# Editing a nanobody against a TerB family tellurite resistance protein

A phenylalanine on one of the target's helices lay among several nanobody side chains, in a mostly helical site rich in charged residues. The target was a TerB family tellurite resistance protein from Mycoplasmatota, possibly a single domain of it. All structures were computed, and the effect of each edit was deduced from how a predictive model rated the interface, not from measurement.

Target sequence: MVAVDGEPTIFEQRILNMMLAEVGDDIINEYTFSLSSDLDVTIDFFVNSPKTVRHIVLLNLLKLSMFDDLYNTSEHFFLDNLRRQFKITNAKRKELMQLIFDERDWHEKAKRTVLE

Starting nanobody sequence: QVQLVESGGGLVQAGGSLRLSCTASGRSIDDLEVAWFRQAPGKEREFLATVLGDDGRAYYMDSVKGRFTISRDKGKNTVYLQMDSLKPEDTAVYYCTAYDDDPSDNQYWGQGTQVTVSS

Residues are numbered sequentially along each chain, without an antibody numbering scheme. The phenylalanine, target Phe101, initially met binder Phe47, Leu52 and Tyr59. The binder's framework formed backbone hydrogen bonds with target Tyr71 and Thr73, while CDR3 reached target Asp80, Arg83 and Arg84. Each step tested one binder edit against the template, the best design up to that point.

## Tyr59His

Tyr59His, in CDR2, left predicted binding essentially unchanged. The tyrosine had rested against target Phe101 and hydrogen-bonded to target Asp102. Histidine kept the Phe101 contact and bonded to target Gln98 instead, so one ring with a polar group apparently substituted for another. The template kept tyrosine.

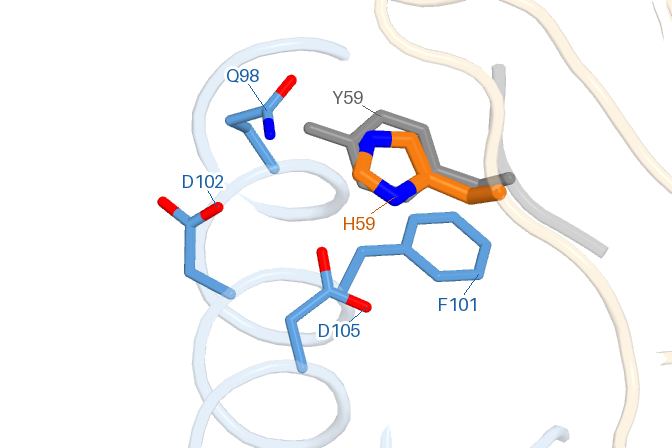
Tyr59His with target Gln98, Phe101, Asp102 and Asp105, showing the old side chain in gray, the new one in orange and target residues in blue. Throughout, dashed lines are the polar contacts of just the one model drawn; the discussion ignores those that don't recur across predictions.

## Asp101Arg

Asp101Arg, in CDR3, was predicted to be neutral and was not adopted. The aspartate had formed a salt bridge with target Lys94, whereas arginine found no lasting partner. Elsewhere, binder Lys65 gained a salt bridge with target Glu108. The original pairing was either dispensable or compensated for.

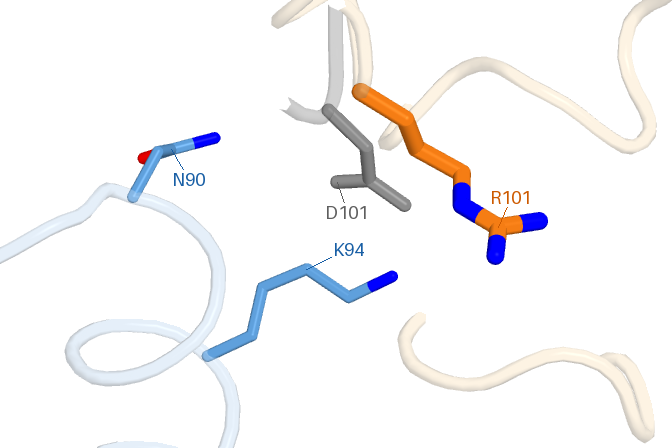
Asp101Arg beside target Asn90 and Lys94.

## Asp101Gln

The calculation was also indifferent to Asp101Gln, and aspartate stayed. The uncharged glutamine only grazed target Lys94, and binder Glu33 lost its contact with that lysine. Tolerance of both a reversed and a removed charge suggested that the salt bridge contributed little.

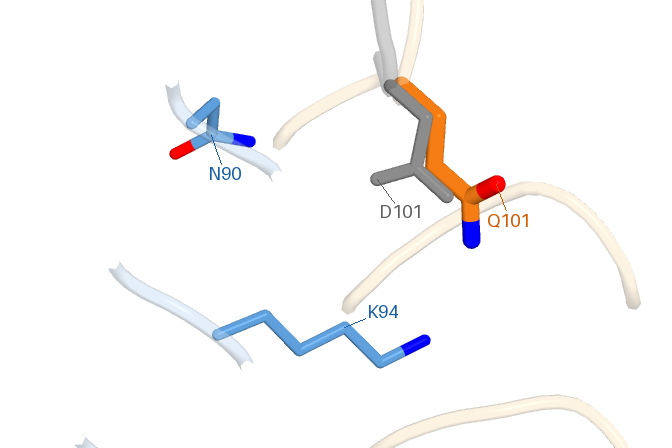
Asp101Gln beside target Asn90 and Lys94.

## Leu52Gln

Leu52Gln, in CDR2, was predicted to be harmful and was discarded. Leucine had lain against target Met97, Gln98 and Phe101. The variant could not be placed reliably on the target, so its contacts were unknown, but a polar amide plausibly suited this largely nonpolar patch poorly.

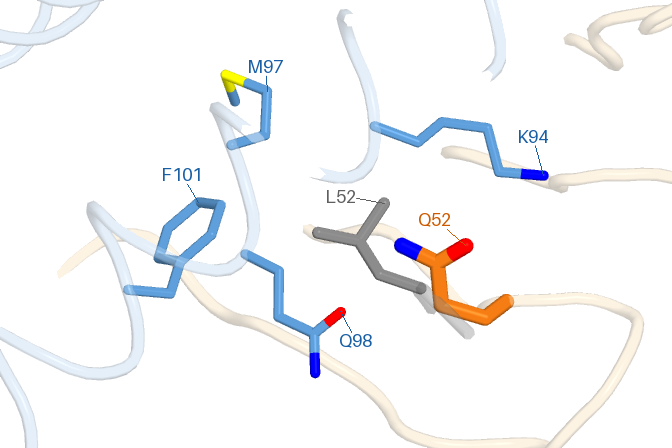
Leu52Gln with target Lys94, Met97, Gln98 and Phe101.

## Asp55Gly

Predicted binding was about the same after Asp55Gly, in CDR2. Neither residue made a persistent contact with the target, which probably explained why removing the side chain mattered so little. The template retained aspartate.

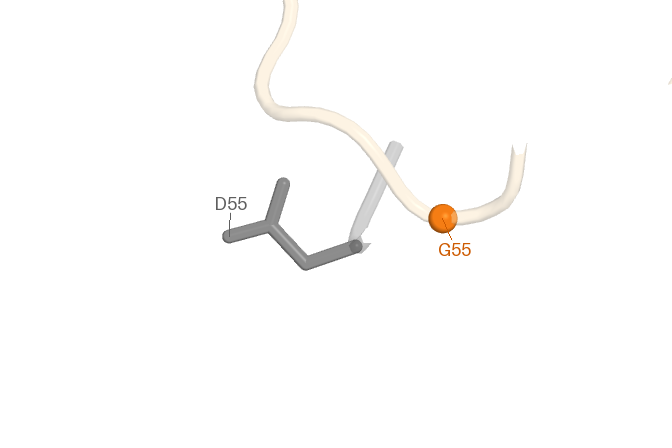
Asp55Gly, with no target residue near enough to be drawn.

## Gly53Asp

Gly53Asp, also in CDR2, was disfavored by the calculation and was dropped. Glycine had only brushed target Lys94 and Gln98. Although aspartate could in principle pair with the lysine, the model found no dependable binding arrangement for the variant.

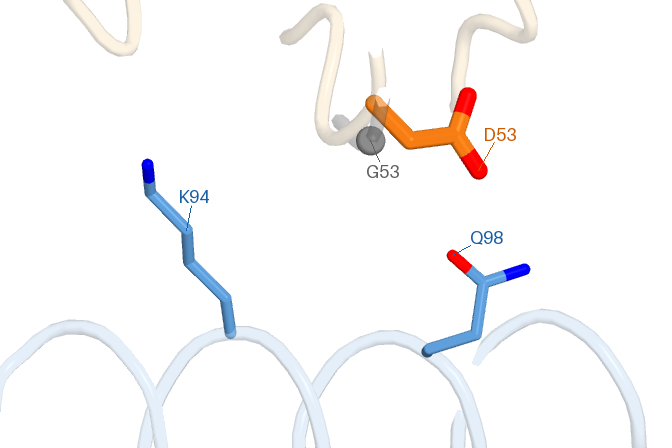
Gly53Asp near target Lys94 and Gln98.

## Glu33Trp

Glu33Trp, in CDR1, was predicted to be harmless but offered no advantage, and it was not kept. Glutamate had formed a salt bridge with target Arg93 and touched target Lys94, while tryptophan lay against target Arg93 and Met97. Binder Tyr59 gained contacts with target Met66, and binder Phe47 lost target Phe101. The new packing may have roughly offset the lost charge pair.

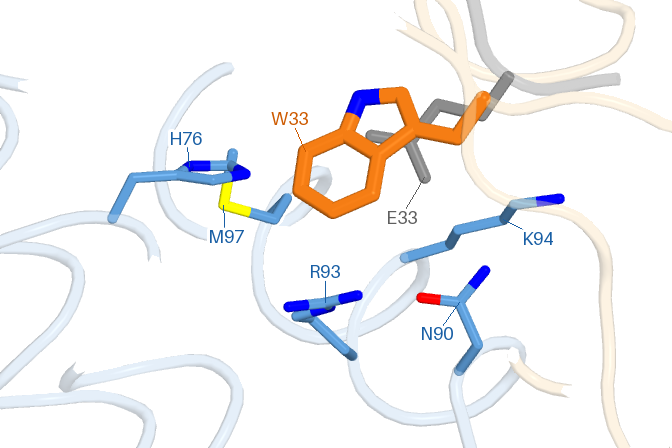
Glu33Trp with target His76, Asn90, Arg93, Lys94 and Met97.

## Gly53Ile

Predicted binding was reduced by Gly53Ile, so glycine remained. Its light contact with target Lys94 and Gln98 gave way to an uncertain placement of the binder. A branched, nonpolar side chain thus shared the fate of an acidic one, hinting that charge was not the obstacle.

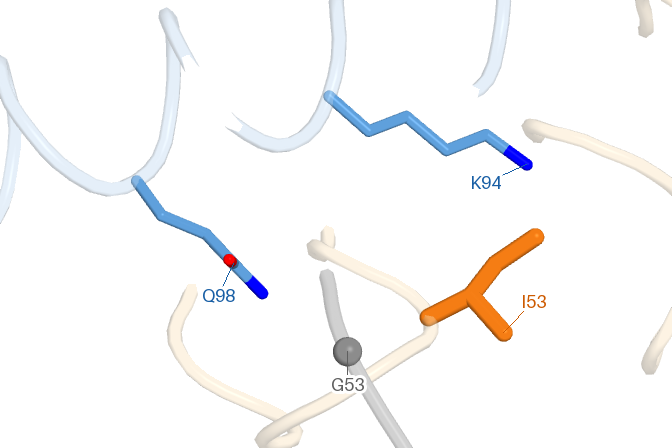
Gly53Ile near target Lys94 and Gln98.

## Asp102Phe

Asp102Phe, in CDR3, was predicted to be neutral and was not carried forward. The aspartate had no stable partner on the target, and the aromatic ring found none either. Binder Phe47 lost its contact with target Phe101, at no evident cost.

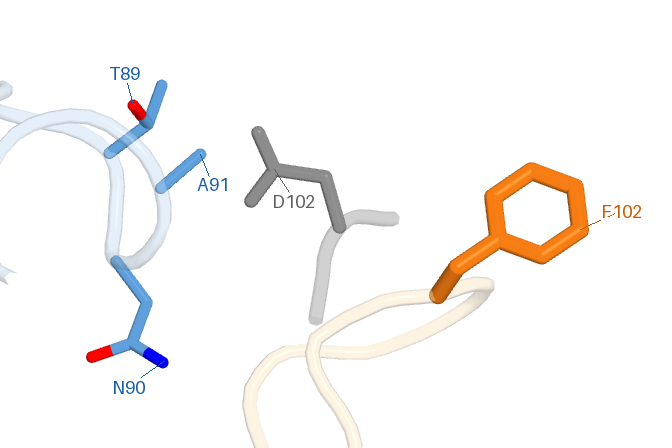
Asp102Phe near target Thr89, Asn90 and Ala91.

## Gly53Arg

Gly53Arg was predicted to destabilize the complex and was rejected. Where glycine had skimmed target Lys94 and Gln98, arginine yielded no trustworthy model of the interface. Acidic, nonpolar and basic replacements were all disfavored, suggesting that the position lacked room or needed a backbone conformation that glycine adopts most easily.

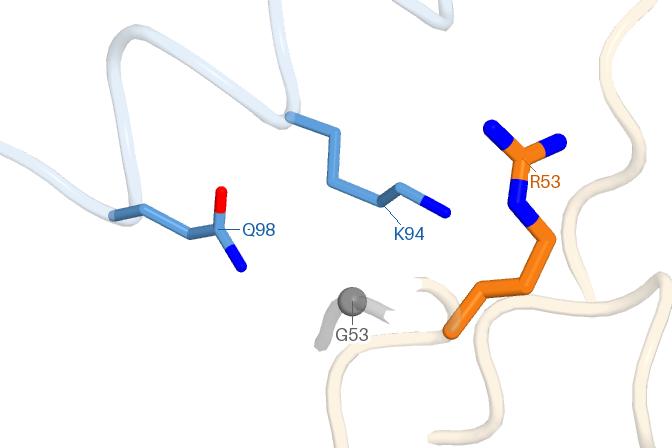
Gly53Arg, laid onto the earlier design's pose, near target Lys94 and Gln98.

## Tyr99Arg

Tyr99Arg, in CDR3, was predicted to be beneficial and entered the template. Tyrosine had contacted target His76, Asp80, Asn90 and Arg93, with a hydrogen bond to Asp80. Arginine formed a salt bridge with Asp80, hydrogen-bonded to His76 and kept the Asn90 contact. Binder Asp102 also engaged the backbone of target Asn90 and Ala91, while binder Tyr59 lost its bond to target Asp102.

The new positive charge sat close to target Arg83, Arg84 and Arg93. Pairing with the aspartate among them, together with the new backbone bonds, presumably outweighed that repulsion.

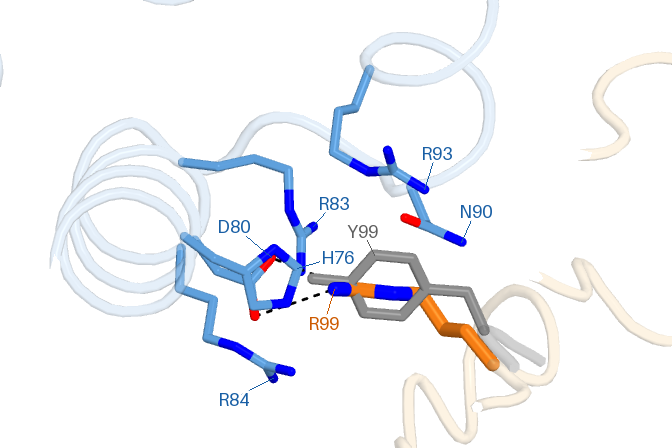
Tyr99Arg with target His76, Asp80, Arg83, Arg84, Asn90 and Arg93.

## Arg99Gly

Arg99Gly was predicted to be strongly deleterious, and arginine was retained. The edit removed the side chain that had reached target His76, Asp80 and Asn90, and no well-defined complex emerged. Any relief from like charges appeared minor beside the loss of that anchor, although added loop flexibility may also have contributed.

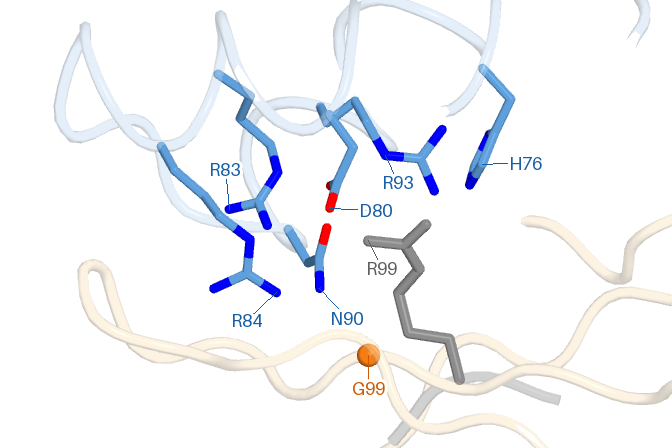
Arg99Gly with target His76, Asp80, Arg83, Arg84, Asn90 and Arg93.

## Tyr59Phe

Tyr59Phe made no appreciable difference to predicted binding and was set aside. In this template, tyrosine lay against target Gln98 and Phe101, whereas phenylalanine met target Met66, Phe101 and Arg104. Neighboring contacts shifted as well, with binder Leu52 losing target Gln98. The hydroxyl group seemed unnecessary.

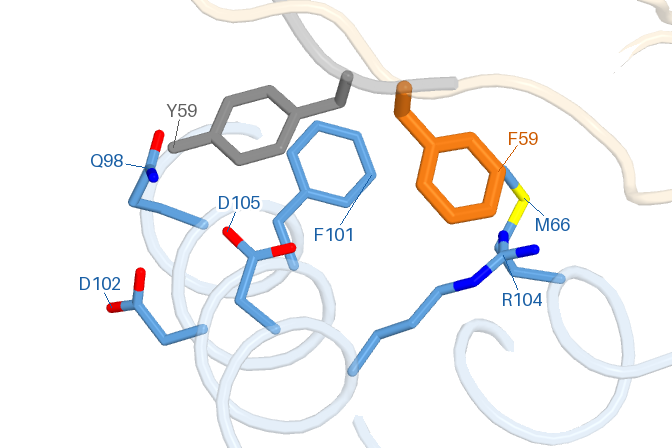
Tyr59Phe with target Met66, Gln98, Phe101, Asp102, Arg104 and Asp105.

## Leu52Glu

The calculation disfavored Leu52Glu, so leucine stayed. Glutamate gained a salt bridge with target Lys94 but gave up the packing against target Met97, Gln98 and Phe101, and binder Arg99 lost its hydrogen bond to target His76. As with glutamine, a polar group appeared to be a poor exchange for nonpolar contact, even with a charged partner available.

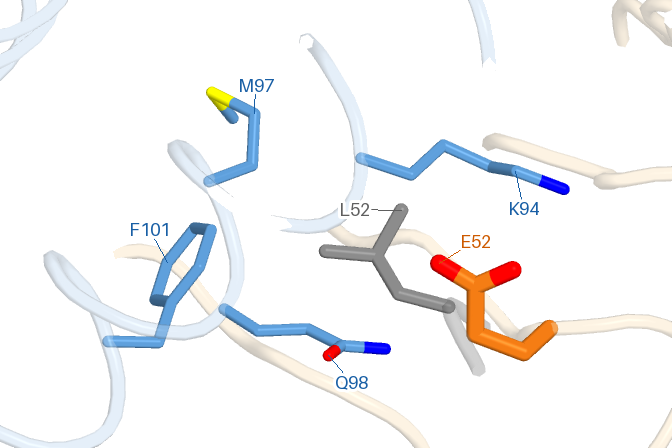
Leu52Glu with target Lys94, Met97, Gln98 and Phe101.

## Asp105Glu

With Asp105Glu, in CDR3, predicted binding was effectively unchanged, and the template kept aspartate. Both acids formed salt bridges with target Arg83 and Arg84. Glutamate added a contact with target Asn90, but the position's backbone hydrogen bond to Arg84 was lost, as was the bond from binder Asp102 to Asn90. Conserving the charge probably mattered more than side-chain length.

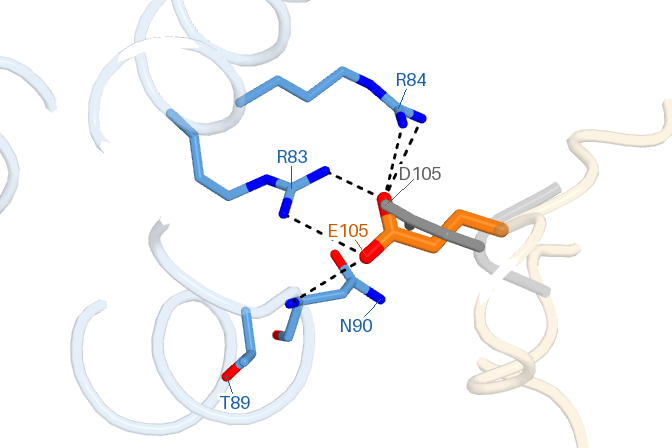
Asp105Glu with target Arg83, Arg84, Thr89 and Asn90.

## Tyr59Lys

Tyr59Lys was predicted to be harmful and was not adopted. Lysine still touched target Phe101 but lost target Gln98, and it formed no salt bridge with the nearby target Asp102 or Asp105. Binder Leu52 also lost target Met97. An unpaired charge beside an aromatic surface was a plausible cause of the penalty.

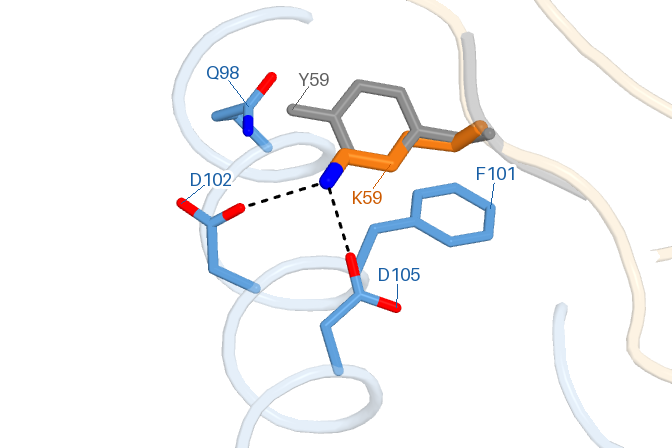
Tyr59Lys with target Gln98, Phe101, Asp102 and Asp105.

## Tyr59Leu

Predicted binding was improved by Tyr59Leu, which joined Arg99 in the template. Leucine lay against target Met97 and Phe101, where tyrosine had met Gln98 and Phe101. Binder Met61 gained a contact with Phe101 as binder Phe47 lost one, and binder Leu52 no longer reached Met97. A salt bridge between binder Lys65 and target Glu108 appeared, but it had also accompanied neutral and harmful edits.

Since histidine and phenylalanine were merely tolerated and lysine was disfavored, the gain probably reflected the fit of a compact aliphatic side chain rather than hydrophobicity alone.

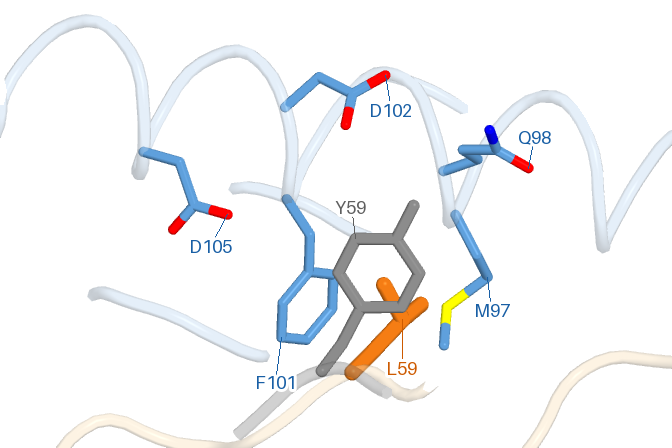
Tyr59Leu with target Met97, Gln98, Phe101, Asp102 and Asp105.

## Leu52Trp

Leu52Trp was predicted to stabilize the complex and was carried forward. In this template, leucine touched target Lys94 and Gln98, with a backbone hydrogen bond to Lys94. Tryptophan lost that bond but spanned Lys94, Met97 and Gln98. Binder Asp54 and Asp55 formed salt bridges with Lys94, while binder Asp101 lost its own, and binder Arg99 lost its bond to target His76.

The broad indole ring likely covered this stretch of helix more fully, consistent with the poor showing of glutamine and glutamate. Its contribution could not be separated from that of the rearranged charges.

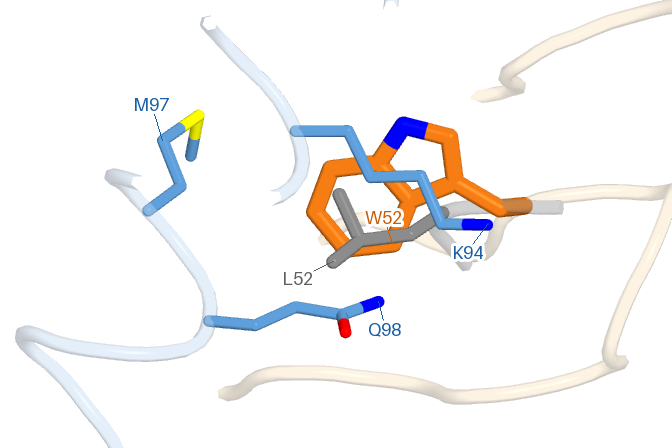
Leu52Trp with target Lys94, Met97 and Gln98.

## The final design

The best design combined Tyr99Arg, Tyr59Leu and Leu52Trp. The calculation favored it over the starting nanobody by a wide margin and modelled its interface with confidence.

Final nanobody sequence: QVQLVESGGGLVQAGGSLRLSCTASGRSIDDLEVAWFRQAPGKEREFLATVWGDDGRALYMDSVKGRFTISRDKGKNTVYLQMDSLKPEDTAVYYCTARDDDPSDNQYWGQGTQVTVSS

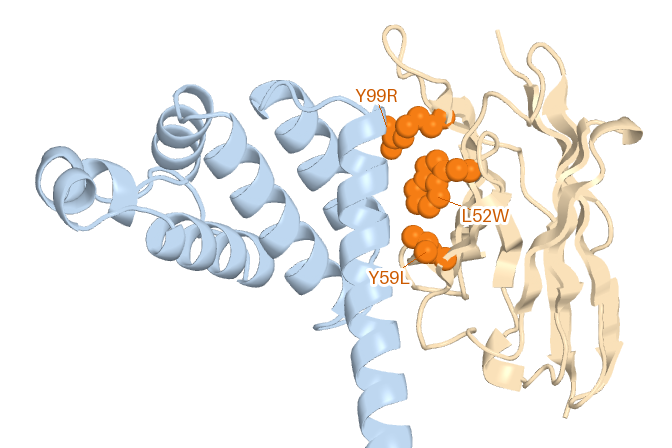
The final complex, with the target in pale blue, the binder in pale orange and the side chains that differ from the start as orange spheres.

## What the predictions favored at this site

The predictions favored nonpolar coverage of the target helix bearing Lys94, Met97, Gln98 and Phe101, with a large aromatic side chain at binder position 52 and a compact aliphatic one at 59. They also favored glycine at 53, and arginine at 99 to pair with target Asp80. At binder position 105, either acid served to engage target Arg83 and Arg84.

The framework supplied further contacts that no edit tested. Binder Arg45 and Phe47 made backbone hydrogen bonds with target Thr73 and Tyr71, and binder Asp62 and Lys65 paired with target Arg104 and Asp105, respectively. Binder positions 33, 55, 101 and 102 tolerated the replacements tried, although the aspartates at 55 and 102 acquired contacts in later templates.

The changes to avoid, according to the predictions, were a polar amide or acid at binder position 52, an added side chain at 53, lysine at 59 and, above all, loss of the side chain at 99.